Reshaping a minibinder for a Providencia antirestriction protein

The target was an antirestriction protein from Providencia, or possibly one domain of it. The site was a largely helical surface, with nonpolar side chains flanked by polar and charged ones.

The target sequence: MITSPNGFMDDVSAQEAGIIVTLMMLSHFSFVTYEKGHEAECERISAYFHQLRDFIFTLPTGSQTKILNAID

The starting binder, 92 residues long: NDIIRAILAIAFKRGPGSGSRRKAYKKYLKKDPKSSSKKRKSLSSPAARKKLIKLLTDTASDFKSLLKKYPDPAFDIVKKFLPIIEELIKMI

Predicted starting complex, target first:
Amino acid sequence: MITSPNGFMDDVSAQEAGIIVTLMMLSHFSFVTYEKGHEAECERISAYFHQLRDFIFTLPTGSQTKILNAID
Amino acid sequence: NDIIRAILAIAFKRGPGSGSRRKAYKKYLKKDPKSSSKKRKSLSSPAARKKLIKLLTDTASDFKSLLKKYPDPAFDIVKKFLPIIEELIKMI
């Protein structure tokens, strides 16, 4: 169990943490590749974003909420 | 784990820099007009875990390639995330 000053990460599993960090990184890479005009890379990153999103929707509602709240 | 907690705190503070873009990503993740709402699989199922490990591993591998192909300072913050993602994959 992970404890934080804000308390919102107290019961995040390794699976949930991995999804959260990857979403943050995908978001940043998508922004930078778009700004720099790297279209093929931007499209590939978008494909990973879609796959991860589809995977998230197969999870229990509690896990989905936890992940979405962490990236807010 | 202090490392995991620190990275998530950094991600909260130093998001992509565009509130409008971050809000759009959040809205996109919430909205799924075709998603089945019937039964959801547990993260602990062998199939779900295997699929997640592969997805995160493939993503991390592509990001490593991107960083080598485009040595641009704009990507420096994501270099800190890669070792953490790889470590989290081992914990899954």
């Amino acid at each position: 169990m992970i404890t934080s000053p804000n308390g919102f990460m107290d019961d995040v599993s390794a699976q949930e943490a991995g999804i959260i960090v990857t979403l943050m990184m995908l978001s940043h890479f998508s922004f930078v590749t778009y700004e720099k005009g790297h279209e093929a890379e931007c499209e590939r990153i978008s494909a990973y974003f879609h796959q991860l999103r589809d995977f998230i929707f197969t999870l229990p509602t509690g896990s989905q909420t936890k992940i979405l709240n962490a990236i807010d | 784990n202090d490392i995991i907690r620190a990275i998530l705190a950094i991600a909260f503070k130093r998001g992509p820099g565009s509130g409008s873009r971050r809000k759009a990503y959040k809205k996109y993740l919430k909205k799924d007009p075709k998603s089945s709402s019937k039964k959801r699989k547990s993260l602990s199922s062998p199939a779900a875990r295997k699929k997640l490990i592969k997805l995160l591993t493939d993503t991390a591998s592509d990001f490593k390639s991107l960083l080598k192909k485009y040595p641009d300072p704009a990507f420096d913050i994501v270099k800190k995330f890669l070792p953490i993602i790889e470590e989290l994959i081992k914990m899954i």

Every structure and outcome here was computed, so the effects on binding are informed guesses rather than measurements. Each variant was built on the best design so far, the current lead, and compared with it. Mutations came in threes, so crediting any one is an inference.

We begin with tryptophan in place of the binder's Lys41, glutamate in place of Leu55 and alanine in place of Leu82. Predicted recognition of the target was far poorer than in the starting design. The variant could not be placed with confidence, so we have only the old contacts. Lys41, in a loop, had bonded backbone to backbone with the target's Thr58. Leu55, in helix 4, had touched target Gln51 and Leu52, and Leu82, in helix 5, target Met25. Charging one leucine position and shrinking the other plausibly undermined that packing.

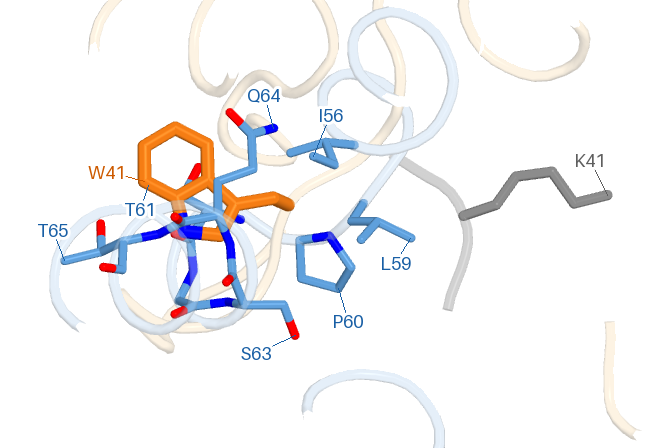
Tryptophan in place of Lys41, laid onto the earlier pose near target Leu59, Pro60 and Thr61, with the old side chain gray, the new one orange and target residues blue. In every panel, a dashed line is a polar contact in that particular model; only those that persist from model to model count as bonds in the text.

Next came phenylalanine in place of the binder's Ala60, valine in place of Phe63 and tyrosine in place of Phe75. Against the starting design, this variant likely won on binding by a wide margin, and it became the current lead. The pose shifted. Tyr75, in the loop after helix 4, kept the old ring's contacts with target Phe29, Val32 and Thr33 and added a hydrogen bond to His38, as its hydroxyl allows. In helix 4, the smaller Val63 stayed against target Met25 and Phe29 but left Leu26, perhaps letting the helix settle differently. Phe60 made no lasting contact.

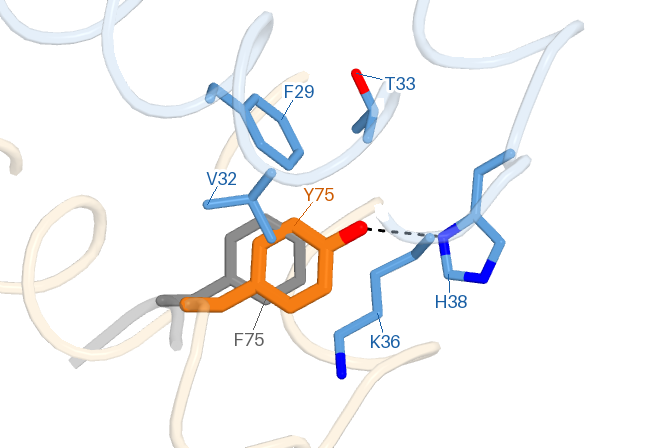
Tyrosine in place of Phe75, with target Phe29, Val32, Thr33 and His38.

Methionine in place of the binder's Lys26, tryptophan in place of Leu52 and methionine in place of Leu88 left the predicted hold on the target much looser. In helix 4, Trp52 added target Gly18 to the leucine's partners, Gln15, Ile19 and Phe55, while binder Leu56 lost Gly18 and Thr22. The large ring may have crowded out its neighbor. Met88 kept the same partners, and Met26 moved from target Leu68 to Ile71 and Asp72.

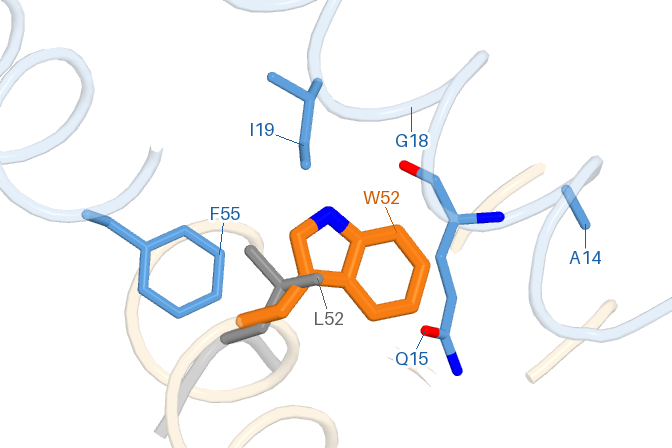
Tryptophan in place of Leu52, with target Gln15, Gly18, Ile19 and Phe55.

A variant with asparagine in place of the binder's Lys39, arginine in place of Lys41 and phenylalanine in place of Leu66 was predicted to bind more tightly, and took over as the current lead. Neither loop mutation made steady contact. Phe66, in helix 4, kept target Phe29 and Glu41 and also reached His38, so a ring among rings may have helped. The pose shifted, binder Tyr75 now hydrogen-bonded to target Thr33, and binder Lys69 and Tyr70 lost their polar links to target Glu41.

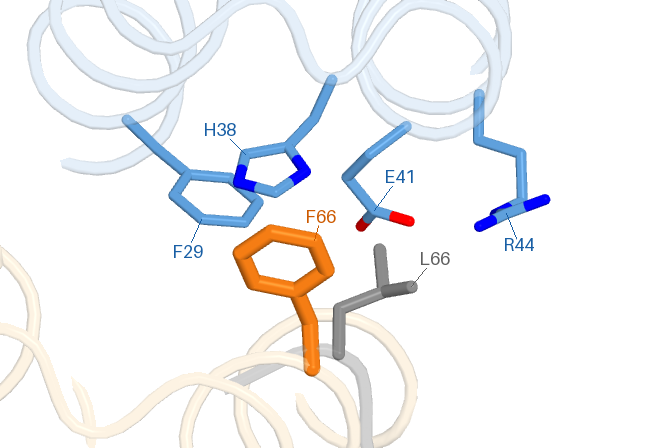
Phenylalanine in place of Leu66, with target Phe29, His38 and Glu41.

Then we had serine in place of the binder's Asp2, valine in place of Leu8 and proline in place of Leu43. The predicted call was essentially no change in binding, so the current lead stayed. Ser2 and Val8, in helix 1, made no steady contact. In a shifted pose, the loop's Pro43 gave up target Gln15 and Glu16, kept Leu59 and gained Pro60, apparently an even trade.

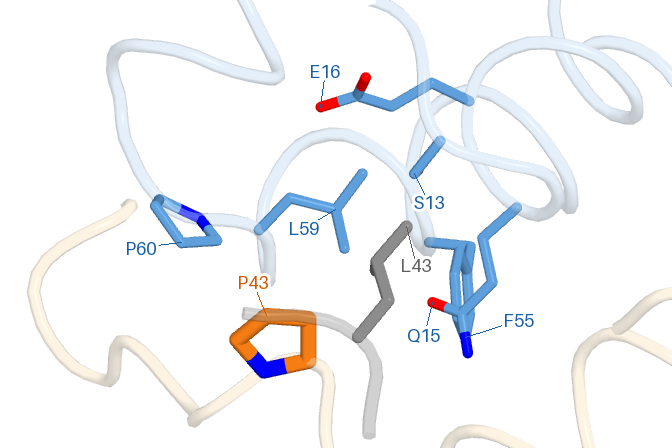
Proline in place of Leu43, with target Gln15, Glu16, Leu59 and Pro60.

Alanine in place of the binder's Ile4, methionine in place of Phe12 and arginine in place of Tyr75 were expected to lower affinity. The pose moved, and in helix 1 Ala4 grazed target His50 while Met12 found Phe31. Arg75 kept only target Val32, losing Phe29 and the hydrogen bond to Thr33. A flexible, charged chain probably covered this patch less well than a flat ring.

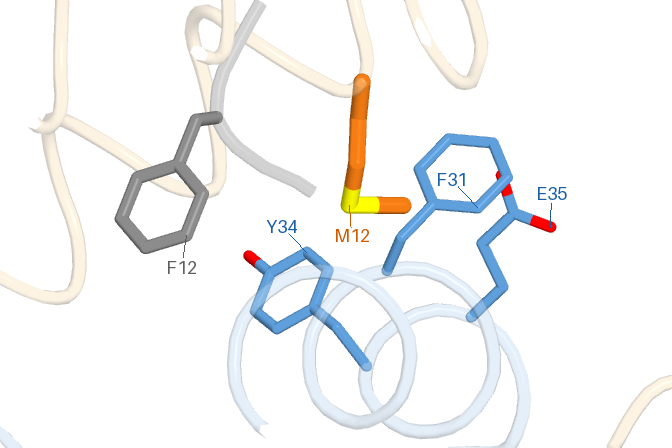
Methionine in place of Phe12, with the old binder laid onto the new pose near target Phe31, Tyr34 and Glu35.

With leucine in place of the binder's Tyr28, proline in place of Thr59 and glutamate in place of Phe81, predicted recognition was far poorer than in the current lead. Leu28, in helix 2, gained target His50. But Pro59 lost target Thr22, and proline tends to disrupt a helix. In helix 5, Phe81 had covered target Val21, Met24 and Met25, whereas Glu81 only brushed Met25, as one might expect of a charge facing a greasy surface.

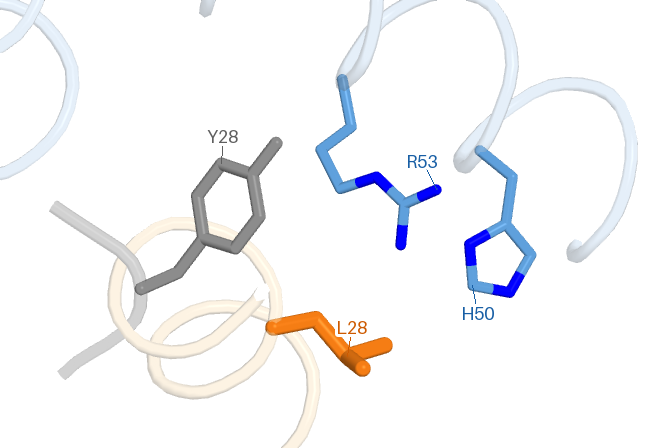
Leucine in place of Tyr28, with the old binder laid onto the new pose near target His50 and Arg53.

Histidine in place of the binder's Lys13, threonine in place of Tyr25 and glutamine in place of Leu43 likely tied with the current lead on binding, and were not kept. His13 stayed clear of the target, and Thr25, in helix 2, met target Ile71. Gln43 lost the leucine's contacts with target Gln15, Glu16 and Leu59, suggesting that this loop position contributed little.

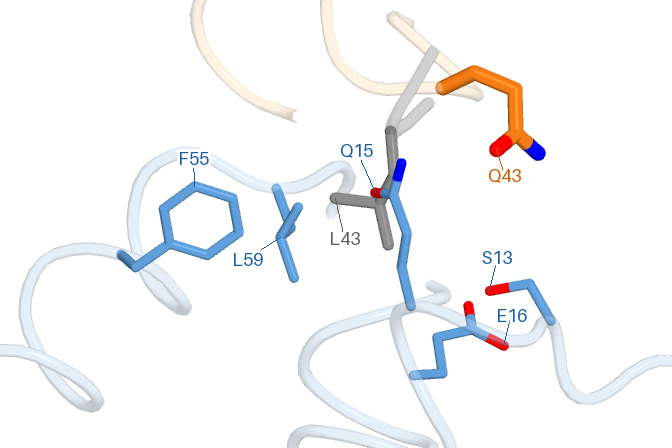
Glutamine in place of Leu43, with target Gln15, Glu16 and Leu59.

Phenylalanine in place of the binder's Leu8, phenylalanine in place of Lys26 and serine in place of Leu88 loosened the modelled hold. In a shifted pose both rings found partners, Phe8 at target Ser30, Ile45 and Ser46, and Phe26 at Leu23 and Ile71. Ser88, however, left target Ala17 and only skimmed Gly18 and Val21. The new contacts may not have repaid the loss of leucine's close fit in helix 5.

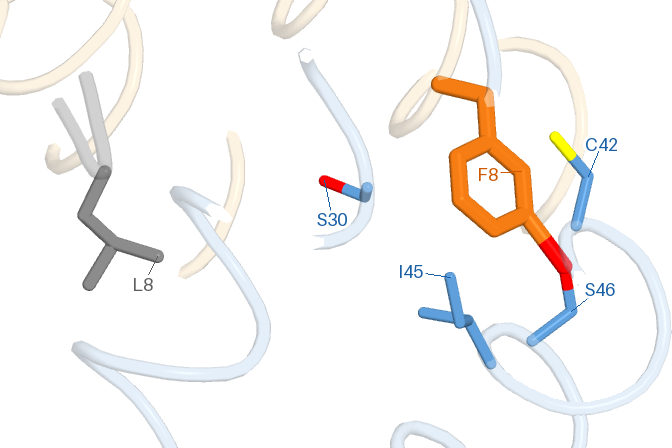
Phenylalanine in place of Leu8, with the old binder laid onto the new pose near target Ser30, Ile45 and Ser46.

The variant with tyrosine in place of the binder's Phe12, valine in place of Leu56 and leucine in place of Tyr70 was predicted to bind far less tightly. Position 12 made no steady contact either way, and the loop's Leu70 kept target His38 and added Glu41. Val56, in helix 4, lost target Gly18 and hardly reached Thr22. Glycine leaves a hollow that valine was perhaps too short to fill.

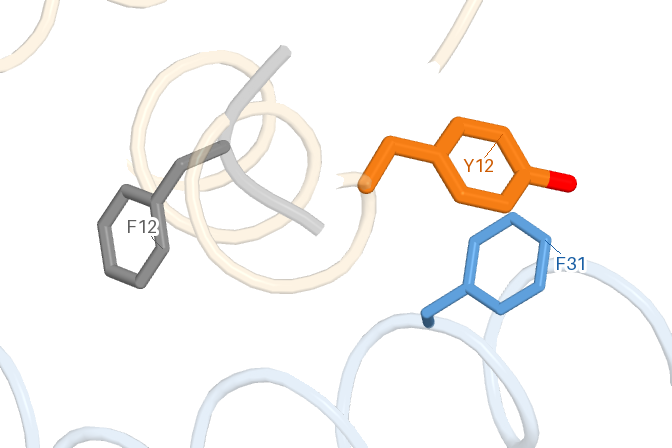
Tyrosine in place of Phe12, with the old binder laid onto the new pose near target Phe31.

For glutamate in place of the binder's Tyr28, asparagine in place of Asp32 and lysine in place of Phe66, the prediction was reduced binding. Glu28 formed a salt bridge with target Arg53, and Asn32 a hydrogen bond with Gln64. Lys66 paired with target Glu41, but lost His38 and brought its positive charge near Arg44, whose salt bridge with binder Asp62 disappeared. The new polar links apparently did not make up for the ring and that bridge.

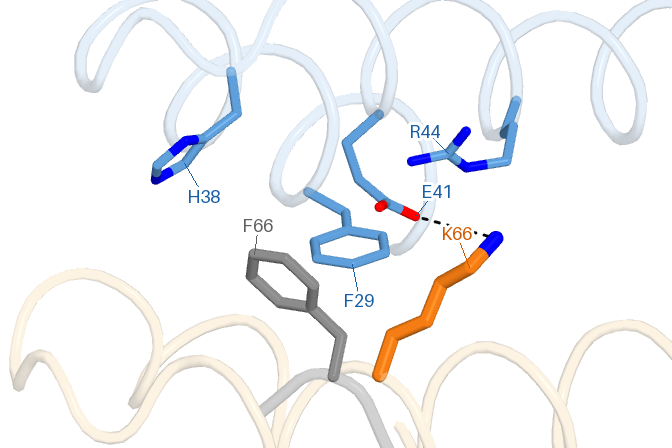
Lysine in place of Phe66, with target Phe29, His38, Glu41 and Arg44.

Valine in place of the binder's Leu8, arginine in place of Lys27 and isoleucine in place of Thr59 were expected to raise affinity, and this variant became the current lead. Val8 and Arg27 made no steady contact. Ile59, in helix 4, kept target Thr22, Leu26 and Tyr48 and added Leu52. Replacing a hydroxyl with hydrocarbon in that mostly nonpolar pocket seems the likeliest explanation, although binder Lys26 also gained a salt bridge with target Asp72. Binder Tyr75 lost its hydrogen bond, which was evidently dispensable.

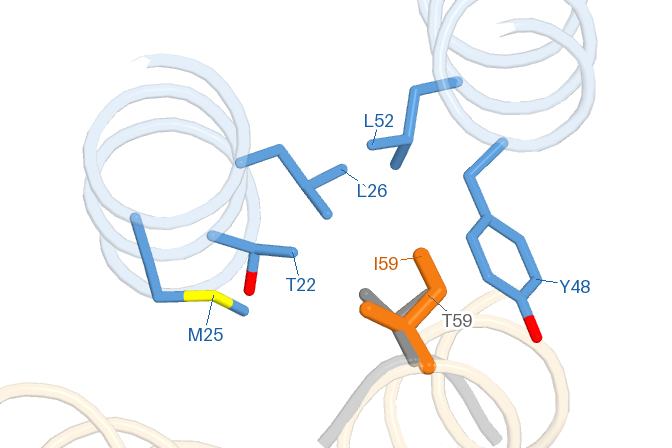
Isoleucine in place of Thr59, with target Thr22, Leu26, Tyr48 and Leu52.

With histidine in place of the binder's Pro16, asparagine in place of Arg22 and leucine in place of Ile85, predicted recognition about equaled that of the current lead, which stayed. His16 grazed target Phe31, and Asn22 exchanged contact with Asp72 for a hydrogen bond to Ser27. In helix 5, Leu85 left target Val21 and Thr22 but kept Met25, which binder Leu82 now touched too, perhaps compensating.

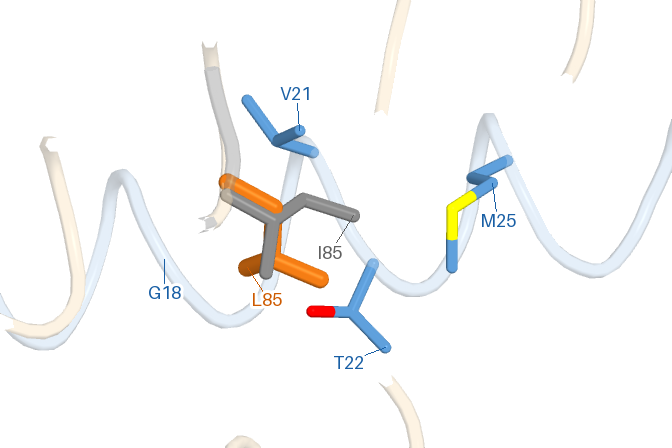
Leucine in place of Ile85, with target Val21, Thr22 and Met25.

Against the current lead, methionine in place of the binder's Val8, glutamate in place of Asp72 and asparagine in place of Ile85 likely lost heavily on binding. Met8 gained target Ala17 and Ile20, and the loop's Glu72 preserved the salt bridge to target Lys36. Asn85 kept only target Met25, just as leucine had, so its contacts do not explain the drop. Burying a polar amide against nonpolar side chains might.

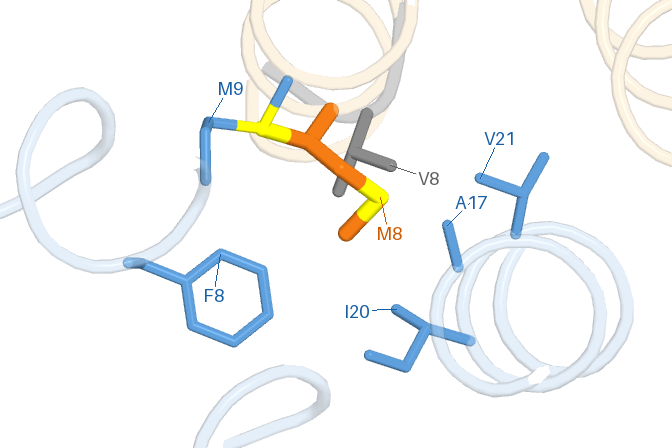
Methionine in place of Val8, with target Ala17, Ile20 and Val21.

Asparagine in place of the binder's Lys31, phenylalanine in place of Leu43 and tyrosine in place of Asp62 left the computed hold looser. The pose shifted, with Asn31 clear of the target and Phe43 adding target Pro60. In helix 4, Tyr62 lay against target Phe29, Arg44 and Tyr48, but gave up aspartate's salt bridge to Arg44 and hydrogen bond to Tyr48. Those links were probably worth more than relieving the repulsion from target Glu41.

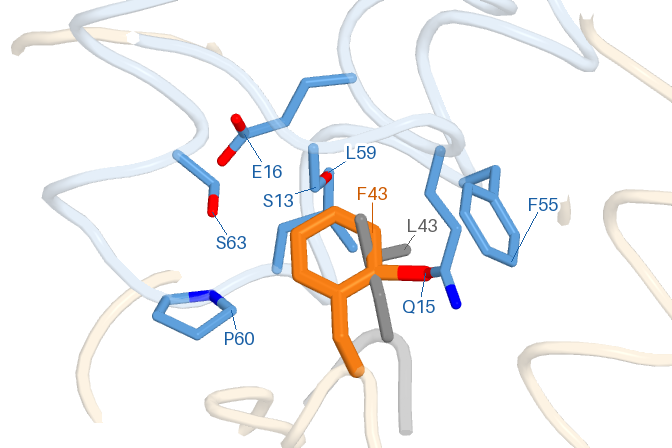
Phenylalanine in place of Leu43, with target Gln15, Glu16, Leu59 and Pro60.

A variant with phenylalanine in place of the binder's Arg21, tyrosine in place of Leu55 and aspartate in place of Ile92 was predicted to bind less tightly than the current lead. Phe21 just brushed target Ser27. Tyr55 kept target Gln51 but traded Leu52 for Phe55, and the terminal Asp92 lost Ala14 and scarcely touched Gln15. Both mutations may have given up well-fitted aliphatic packing.

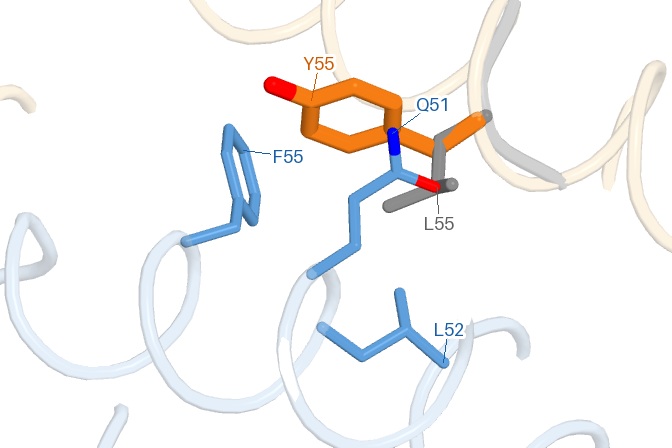
Tyrosine in place of Leu55, with target Gln51, Leu52 and Phe55.

The best design overall was therefore the variant that introduced Ile59. It carried Val8, Arg27, Asn39, Arg41, Ile59, Phe60, Val63, Phe66 and Tyr75, and was predicted to bind far better than the start, with a confidently modelled interface.

Its sequence: NDIIRAIVAIAFKRGPGSGSRRKAYKRYLKKDPKSSSKNRRSLSSPAARKKLIKLLTDIFSDVKSFLKKYPDPAYDIVKKFLPIIEELIKMI

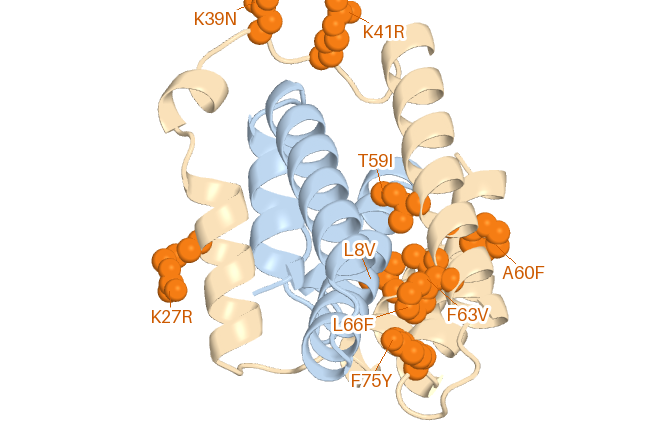
The whole final complex, with the target pale blue, the binder pale orange and side chains that differ from the start as orange spheres.

So what does this target want? The predictions favored nonpolar packing from the binder's helices 4 and 5 along the target stretch from Ala14 to Thr33, and against Tyr48, Leu52 and Phe55. On the binder, that meant leucines at 52, 55, 56 and 88, isoleucine at 59, valine at 63, phenylalanine at 81, and isoleucine or leucine at 85. They also favored binder rings at 66 and 75 around target Phe29, and binder Asp62 facing target Arg44 and Tyr48. Binder position 43 tolerated proline or glutamine, and extra contacts from helix 1 never accompanied a predicted gain.

Bearing in mind that no mutation was tested alone, the predictions argued against charged or small polar side chains on the binder's packing face, bulky rings at 52 or 55, a shorter side chain at 56, proline within helix 4, and trading the rings at 66 or 75 for a positive charge.